The target is a CheY-like receiver domain from Algoriphagus, and the starting design is a nanobody, numbered here sequentially along its chain rather than by an antibody scheme.

Target sequence: MQILLIEDDLLEQARFSQTLALLHFEIIIIHAEDGQEALDILTTAKTLPNLILLDLNMPRLNGIEFLKKIRTMPNLKLIPVVVFSTSTNLSDINSCYELGIASFIQKPFDHKLYKETVKSLINYWSIRTLHTITPK

Starting nanobody: QVQLVESGGGLVQPGGSLRLSCAASGFTFSDYIMYWVRQAPGKGPEWLSHMKPDADSKKYTDSVKGRFTISRDNAKNTLYLQMNSLKPDDTAVYYCVAHKRGINSKLYWGQGTQVTVSS

This is the structural model for those sequences.
């Protein structure tokens, strides 16, 4: 399984990678620091990611603008996006769901809850990737 | 074989200075984001500072900003942490961590070096 992690904070990128290692997951992670880097990766990649994990709290090209762009692109618009963010802003949550995200997950402060959240996320999407079900 | 070996720790009085080094081998050092992390007894890890591969981007946590300086020498495959104005609260094991972004992203830890700040 291959995940595109869009996260501008290099500390948070390392935290996610360390959590996967602690859980003994063998996941290919592609990192992007902003929406433009993510678009460049997606438009030049030979193999698309199975899941996009998106942080909204980015000081440049915000996550909502990134979502709007990929939803207009025929080869990218069906890639599931999970927002993984510290934001609890209802306007942001509503905007993301209108743009067809699969889920909005608040990033836990507590390190134990963070680890369990990541575990649940990977377990769910690993099963879905293996059994690829075409929606109506 | 990936290795990160920290050195330069020791006992120092409050207000003193230390310079930590991390010698890296077994990977292309210039491709990695480098971090300093410390862990005090009974506490969780604290990620202090990091530096991008191109050596131009540095970040610090508030607790060390202005006192600690991260640097790297890509020719010598070495990461440094200059620690000034040391406080008893800086007592911890200090770890060097390497992270390569992109496909097959991995995270490597050194063994750590002890820093003790006391009278």
């Amino acid at each position: 399984m291959q995940i595109l992690l869009i996260e501008d904070d290099l500390l948070e990128q390392a935290r996610f990678s360390q959590t996967l290692a602690l859980l003994h997951f063998e996941i290919i992670i592609i990192h992007a620091e902003d929406g433009q880097e993510a678009l460049d990766i997606l438009t030049t990649a030979k193999t698309l990611p199975n899941l996009i994990l998106l942080d909204l709290n980015m000081p440049r090209l915000n996550g909502i603008e990134f979502l709007k762009k990929i939803r207009t692109m025929p080869n990218l618009k069906l890639i599931p996006v999970v927002v993984f963010s510290t934001s609890t802003n209802l306007s942001d949550i509503n905007s993301c769901y209108e743009l067809g995200i699969a889920s909005f997950i608040q990033k836990p402060f507590d390190h134990k809850l963070y680890k369990e959240t990541v575990k649940s996320l990977i377990n769910y999407w690993s099963i879905r990737t293996l059994h690829t079900i075409t929606p109506k | 074989q990936v290795q990160l070996v920290e050195s330069g720790g020791g006992l120092v009085q409050p207000g003193g200075s230390l310079r930590l080094s991390c010698a890296a081998s077994g990977f292309t050092f210039s491709d990695y984001i480098m971090y300093w992390v410390r862990q005090a007894p009974g506490k969780g890890p604290e990620w202090l500072s990091h530096m991008k591969p191109d050596a131009d981007s540095k970040k610090y946590t508030d607790s060390v900003k202005g006192r600690f300086t991260i640097s790297r020498d890509n020719a010598k495959n070495t990461l440094y942490l200059q620690m000034n104005s040391l406080k008893p609260d800086d007592t911890a094991v200090y770890y060097c961590v390497a992270h390569k972004r992109g496909i097959n992203s991995k995270l490597y830890w050194g063994q750590g070096t002890q820093v003790t700040v006391s009278s």

The nanobody sits against a target helix bearing Leu10, Leu11, Ala14, Ser17 and Gln18, and against a nearby strand running from Ile28 to His31. Its Ile33, Tyr35, Trp47, His50 and Lys52 gather around the Leu10 end of the helix, while Leu107 and Trp109 lie further along. Its CDR3 loop reaches the strand and the target's acidic Glu33 and Glu37.

All structures and outcomes here are computed, and none has been checked by experiment.

## Candidate 1: positions 56 and 101

Q: What happens on changing the nanobody's aspartate 56 to glycine and arginine 101 to proline? Asp56, in CDR2, has no steady hold on the target. Arg101, in CDR3, lies against the target's His31 and Glu33 and forms salt bridges with Glu33 and Glu37.

A: The candidate is predicted to bind far worse than the starting design, which remains the current lead. The model finds no reliable placement for it. Losing the salt bridges is a plausible cause, but the two replacements cannot be judged separately here.

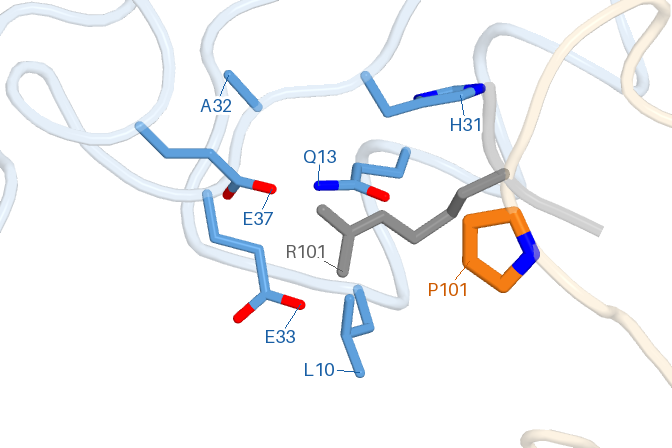
Arginine 101 to proline near the target's His31, Glu33 and Glu37, with the old side chain gray, the new one orange and target residues blue. These views use one predicted model apiece and draw its polar contacts as dashes; the text counts only contacts that most of the models share.

## Candidate 2: position 102

Q: How does changing glycine 102 to aspartate fare? This CDR3 glycine only brushes the target strand at Ile29, Ile30 and His31.

A: The replacement is expected to hurt, and it is dropped. The resulting complex is too uncertain to read contacts from. In this design, the loop may have trouble fitting a charged side chain beside the strand.

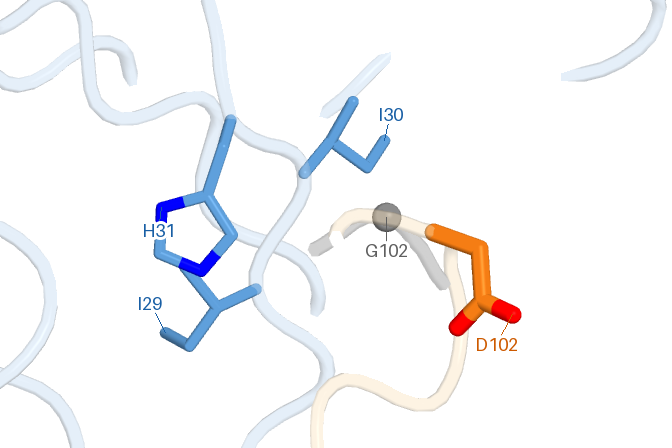
Glycine 102 to aspartate, with the target's Ile29, Ile30 and His31.

## Candidate 3: positions 101 and 107

Q: What about changing arginine 101 to alanine and leucine 107 to phenylalanine? Arg101 pairs with the target's Glu33 and Glu37, and Leu107, also in CDR3, rests on Ser17 and Gln18 of the target helix.

A: By the model, this candidate is far less likely to bind, so the starting design stays. No dependable pose emerges. Alanine cannot form salt bridges and phenylalanine may crowd the helix, so either could be responsible.

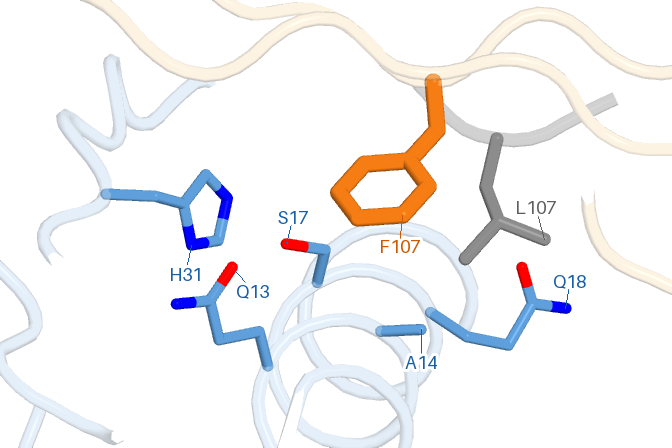
Leucine 107 to phenylalanine, with target residues including Ala14, Ser17 and Gln18.

## Candidate 4: position 50

Q: What follows from changing histidine 50 to glycine? This CDR2 histidine presses against the target's Leu10.

A: The candidate is predicted to bind far better and becomes the current lead. Gly50 itself only grazes Leu10 and Leu11, but other nanobody residues gain contacts: Tyr35 with the target's Leu10, Trp47 with Gln18, and Lys59 with Asp9. Removing the ring probably makes room for the helix to settle against these residues. A side chain that touches the target can still be in the way.

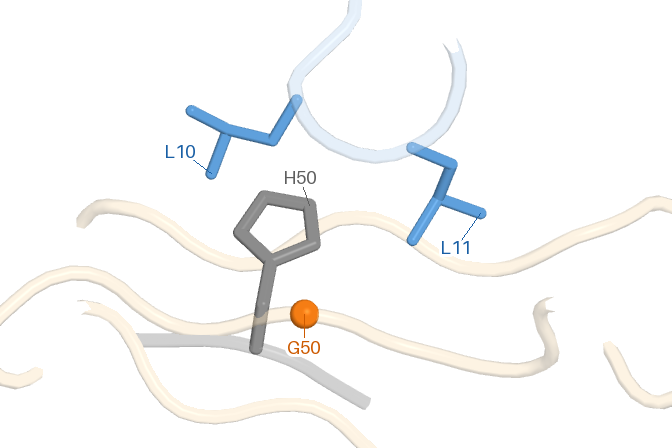
Histidine 50 to glycine, with the target's Leu10 and Leu11.

## Candidate 5: position 101

Q: With Gly50 in place, what does changing arginine 101 to proline do alone? In the current lead, Arg101 hydrogen-bonds to the target's Gln13, lies on His31 and forms a salt bridge with Glu33.

A: Predicted binding is worse, and Arg101 stays. Proline makes no lasting contact, and the nanobody's Tyr35 also loses its hydrogen bond to the backbone of the target's Leu10. Proline lacks arginine's reach and charge, which probably loosens the fit beyond this one position.

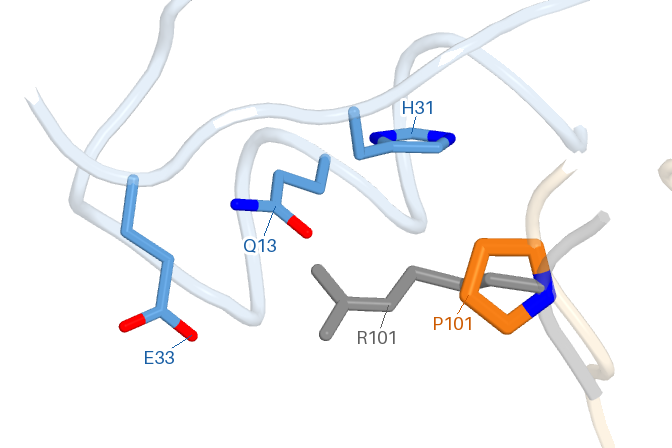
Arginine 101 to proline, with the target's Gln13, His31 and Glu33.

## Candidate 6: position 102

Q: What does changing glycine 102 to aspartate do in the Gly50 design? Here Gly102 has only a faint contact with the target's Ile29.

A: This time the replacement is expected to help, and the current lead now carries Gly50 and Asp102. The aspartate has no steady target contact, so the contacts do not explain the gain. It might favor a useful loop shape. Since the same replacement is predicted to hurt with His50 present, its effect appears to depend on the rest of the interface.

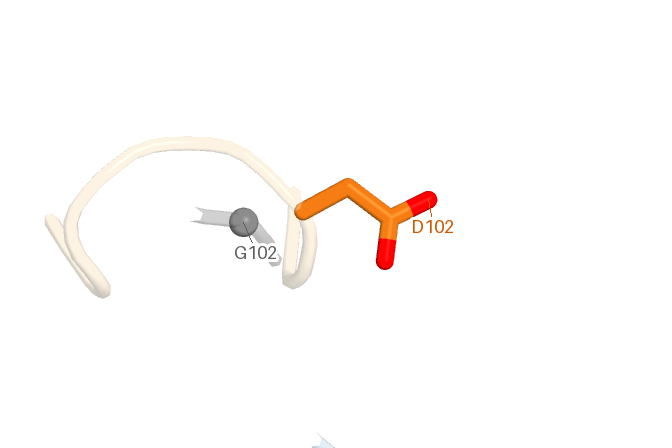
Glycine 102 to aspartate, with no target residue near enough to be drawn.

## Candidate 7: position 99

Q: What comes of changing histidine 99 to arginine? In the current lead, this CDR3 histidine sits at the edge of contact with the target's Ser17 and His31.

A: The model makes this candidate less likely to bind, and it is set aside. Arg99 hydrogen-bonds to the target's Gln13 and His31 and lies against His31, but the nanobody's Arg101 loses its own contacts with both. The two arginines seem to compete for the same partners, so the new bonds come at a cost.

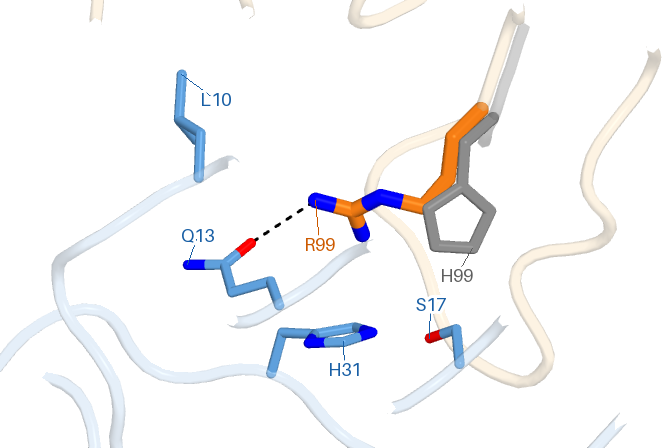
Histidine 99 to arginine, with target residues including Gln13, Ser17 and His31.

## Candidate 8: position 104

Q: How does changing asparagine 104 to serine compare? Asn104 is in CDR3 and makes no consistent contact with the target.

A: Predicted binding is about the same, and the current lead keeps Asn104. Serine does not engage the target either, so in this setting one small polar residue seems to serve as well as the other.

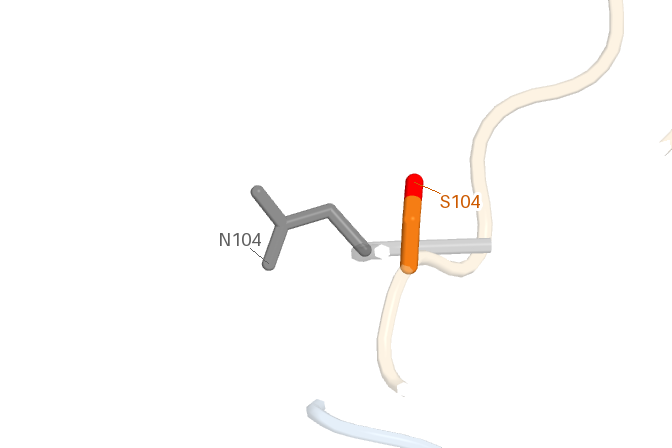
Asparagine 104 to serine, with no target residue within drawing range.

## Candidate 9: position 101

Q: What is the effect of changing arginine 101 to asparagine? The arginine reaches the target's Gln13, His31 and Glu33.

A: The replacement is expected to hurt and is not kept. Asn101 holds none of those contacts steadily. It can form hydrogen bonds, but it is probably too short to reach these partners, and it has no charge to pair with Glu33.

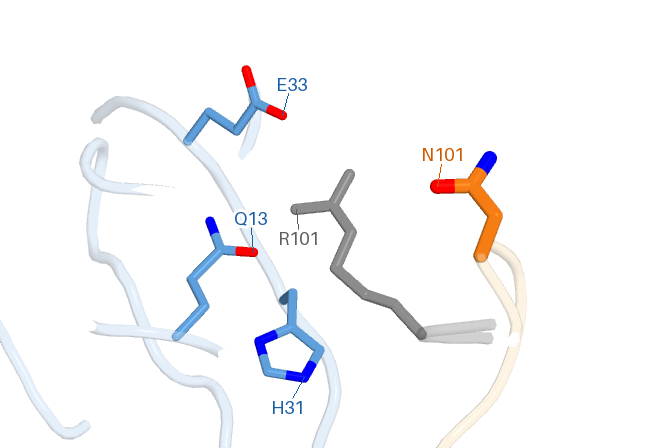
Arginine 101 to asparagine, with the target's Gln13, His31 and Glu33.

## Candidate 10: position 101

Q: And changing arginine 101 to leucine? The contacts in question are again the hydrogen bond to the target's Gln13, the packing on His31 and the salt bridge with Glu33.

A: This candidate is also predicted to bind worse, leaving the current lead unchanged. Leucine finds no stable partner on the target. Taken with proline and asparagine, it suggests that this polar patch suits a long, positively charged side chain.

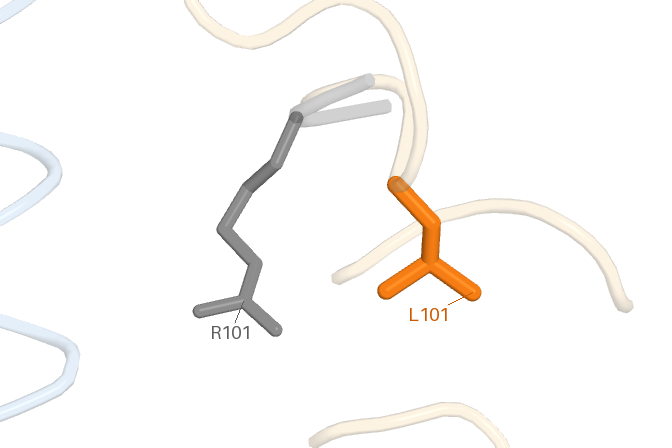
Arginine 101 to leucine, with the old binder laid onto the new pose and no target residue close enough to be drawn.

## Candidate 11: position 35

Q: What happens on changing tyrosine 35 to aspartate? This CDR1 tyrosine lies across Leu10, Leu11 and Ala14 on the target helix.

A: Binding becomes far less likely, by the model, and Tyr35 is retained. The candidate cannot be placed on the target with confidence. Those three target residues form a nonpolar patch that an aromatic ring covers well, whereas aspartate would probably cover little and bring a charge with no partner.

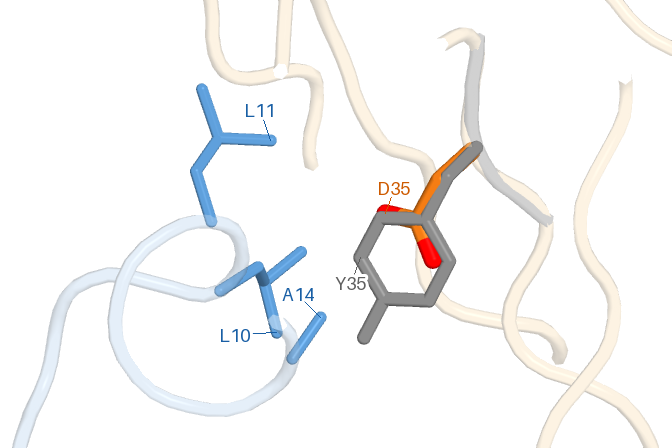
Tyrosine 35 to aspartate, with the variant laid onto the earlier design's pose beside the target's Leu10, Leu11 and Ala14.

## Candidate 12: position 99

Q: How does changing histidine 99 to threonine turn out? His99 makes only light contact with the target's Ser17 and His31.

A: It is expected to hurt greatly, so the current lead stands. Thr99 has no steady contact, and the hydrogen bond to the target's Gln18 passes from the nanobody's Trp109 to Trp47. This hints at a shift in how the nanobody sits, though the contacts do not fully account for so large a loss.

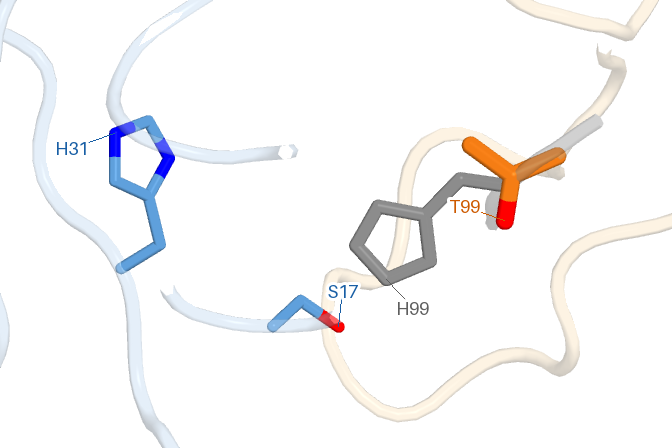
Histidine 99 to threonine, with the target's Ser17 and His31.

## Candidate 13: positions 50 and 57

Q: What results from changing glycine 50 to aspartate and serine 57 to alanine? Both are in CDR2, where Gly50 skims the target's Leu10 and Leu11 and Ser57 skims Leu10.

A: The pair is predicted to bind far worse and is discarded. The model settles on no trustworthy pose. Aspartate would put bulk and charge beside the leucines, where removing histidine is predicted to help, so it is the likelier cause. Alanine's share remains unknown.

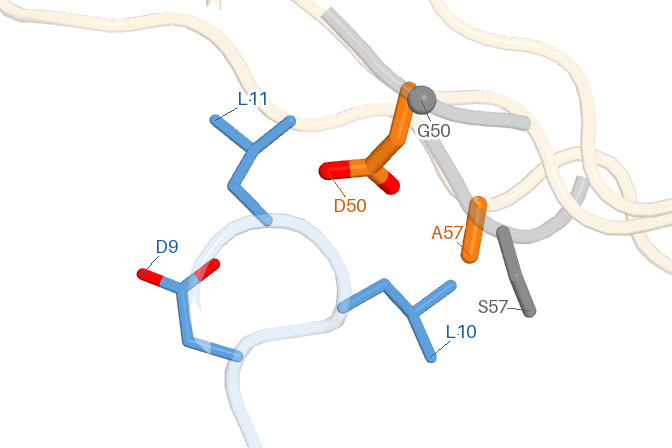
Glycine 50 to aspartate and serine 57 to alanine, with the target's Asp9, Leu10 and Leu11.

## Candidate 14: positions 99 and 101

Q: What about changing histidine 99 to phenylalanine and arginine 101 to proline? His99 lightly meets the target's Ser17 and His31, while Arg101 engages Gln13, His31 and Glu33.

A: The model rates this candidate far less likely to bind, and neither replacement is kept. Phe99 rests on Ser17 and Pro101 on His31, but the hydrogen bond and salt bridge from position 101 are gone. Nonpolar packing seems a poor substitute here, although phenylalanine's own effect is not isolated.

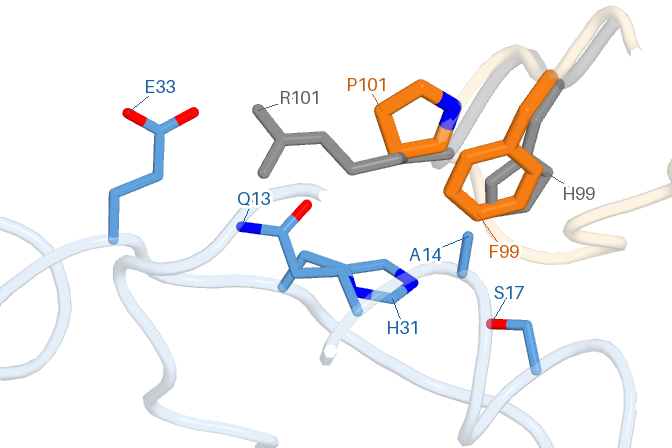
Histidine 99 to phenylalanine and arginine 101 to proline, with target residues including Gln13, Ser17, His31 and Glu33.

## Candidate 15: positions 99 and 104

Q: What happens when histidine 99 to arginine and asparagine 104 to serine come together? His99 is in slight contact with the target's Ser17 and His31, and Asn104 has no steady partner.

A: The combination is predicted to bind better and becomes the current lead. Arg99 again takes over Gln13 and His31 from Arg101, and the nanobody's Trp47 loses contact with the target's Arg15. Now, however, Ser104 hydrogen-bonds to His31 and makes a backbone-to-backbone hydrogen bond with Ile29, while Asp102 makes one with His31.

Alone, Arg99 is expected to hurt and Ser104 to change little, so the gain belongs to the pair. Together they probably let CDR3 lie along the edge of the target strand.

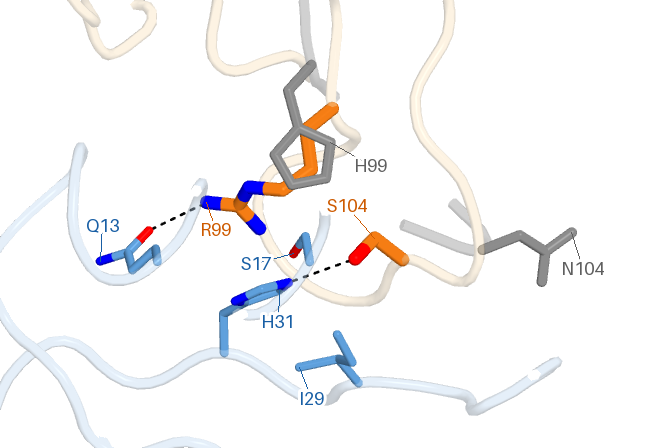
Histidine 99 to arginine and asparagine 104 to serine, with the target's Gln13, Ser17, Ile29 and His31.

## Candidate 16: position 57

Q: What does changing serine 57 to tyrosine do? This CDR2 serine just reaches the target's Leu10.

A: The model sees little difference in binding, and Ser57 stays. Tyrosine also makes only glancing contact with Leu10, suggesting that this position lies at the rim, with room to spare.

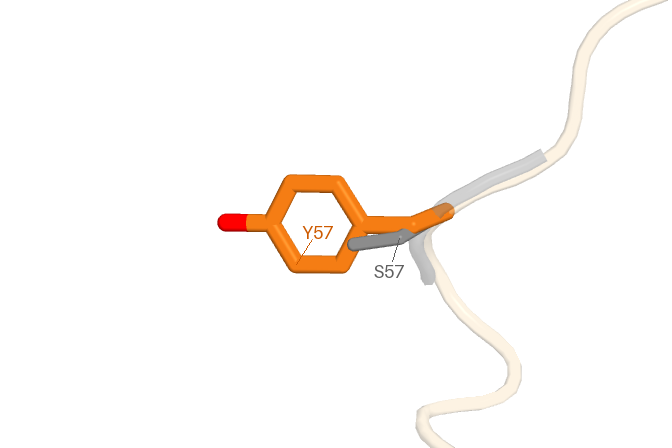
Serine 57 to tyrosine, with no target residue near enough to appear.

## The final design

Candidate 15 is the best overall, carrying Gly50, Arg99, Asp102 and Ser104. It is predicted to bind far better than the starting design, and its modelled interface is confident.

Final nanobody: QVQLVESGGGLVQPGGSLRLSCAASGFTFSDYIMYWVRQAPGKGPEWLSGMKPDADSKKYTDSVKGRFTISRDNAKNTLYLQMNSLKPDDTAVYYCVARKRDISSKLYWGQGTQVTVSS

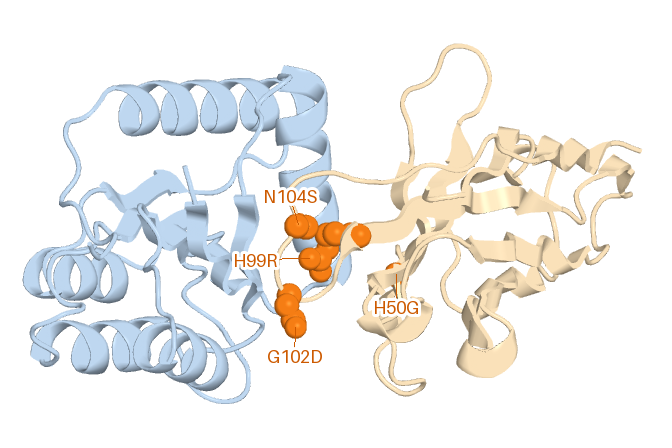
The whole final complex, with the target pale blue, the binder pale orange and the side chains that differ from the start as orange spheres.

## What this target wants

At the target's Leu10, Leu11 and Ala14, the predictions favor an aromatic cover, supplied by the binder's Tyr35, with open space at position 50. Binder Trp47 and Leu107 continue the packing toward Ser17 and Gln18. Lys59 and Lys52 pair with the target's Asp9 and Glu33, though neither lysine is tested by replacement.

At Gln13 and the Ile29 to His31 strand, the predictions favor hydrogen bonds from CDR3: Arg99 together with Ser104, supported by the backbone of Asp102. That aspartate is favored only once Gly50 is present, and it sits near the like charge of the target's Glu37. Until Arg99 and Ser104 arrive, position 101 prefers arginine to every alternative tried; its role afterward is untested.

The predictions argue against bulk at position 50, an acidic side chain against the helix's nonpolar patch, threonine at 99, and removing Arg101 while it holds the polar patch. They also favor judging CDR3 replacements in combination, since one change can alter the value of another.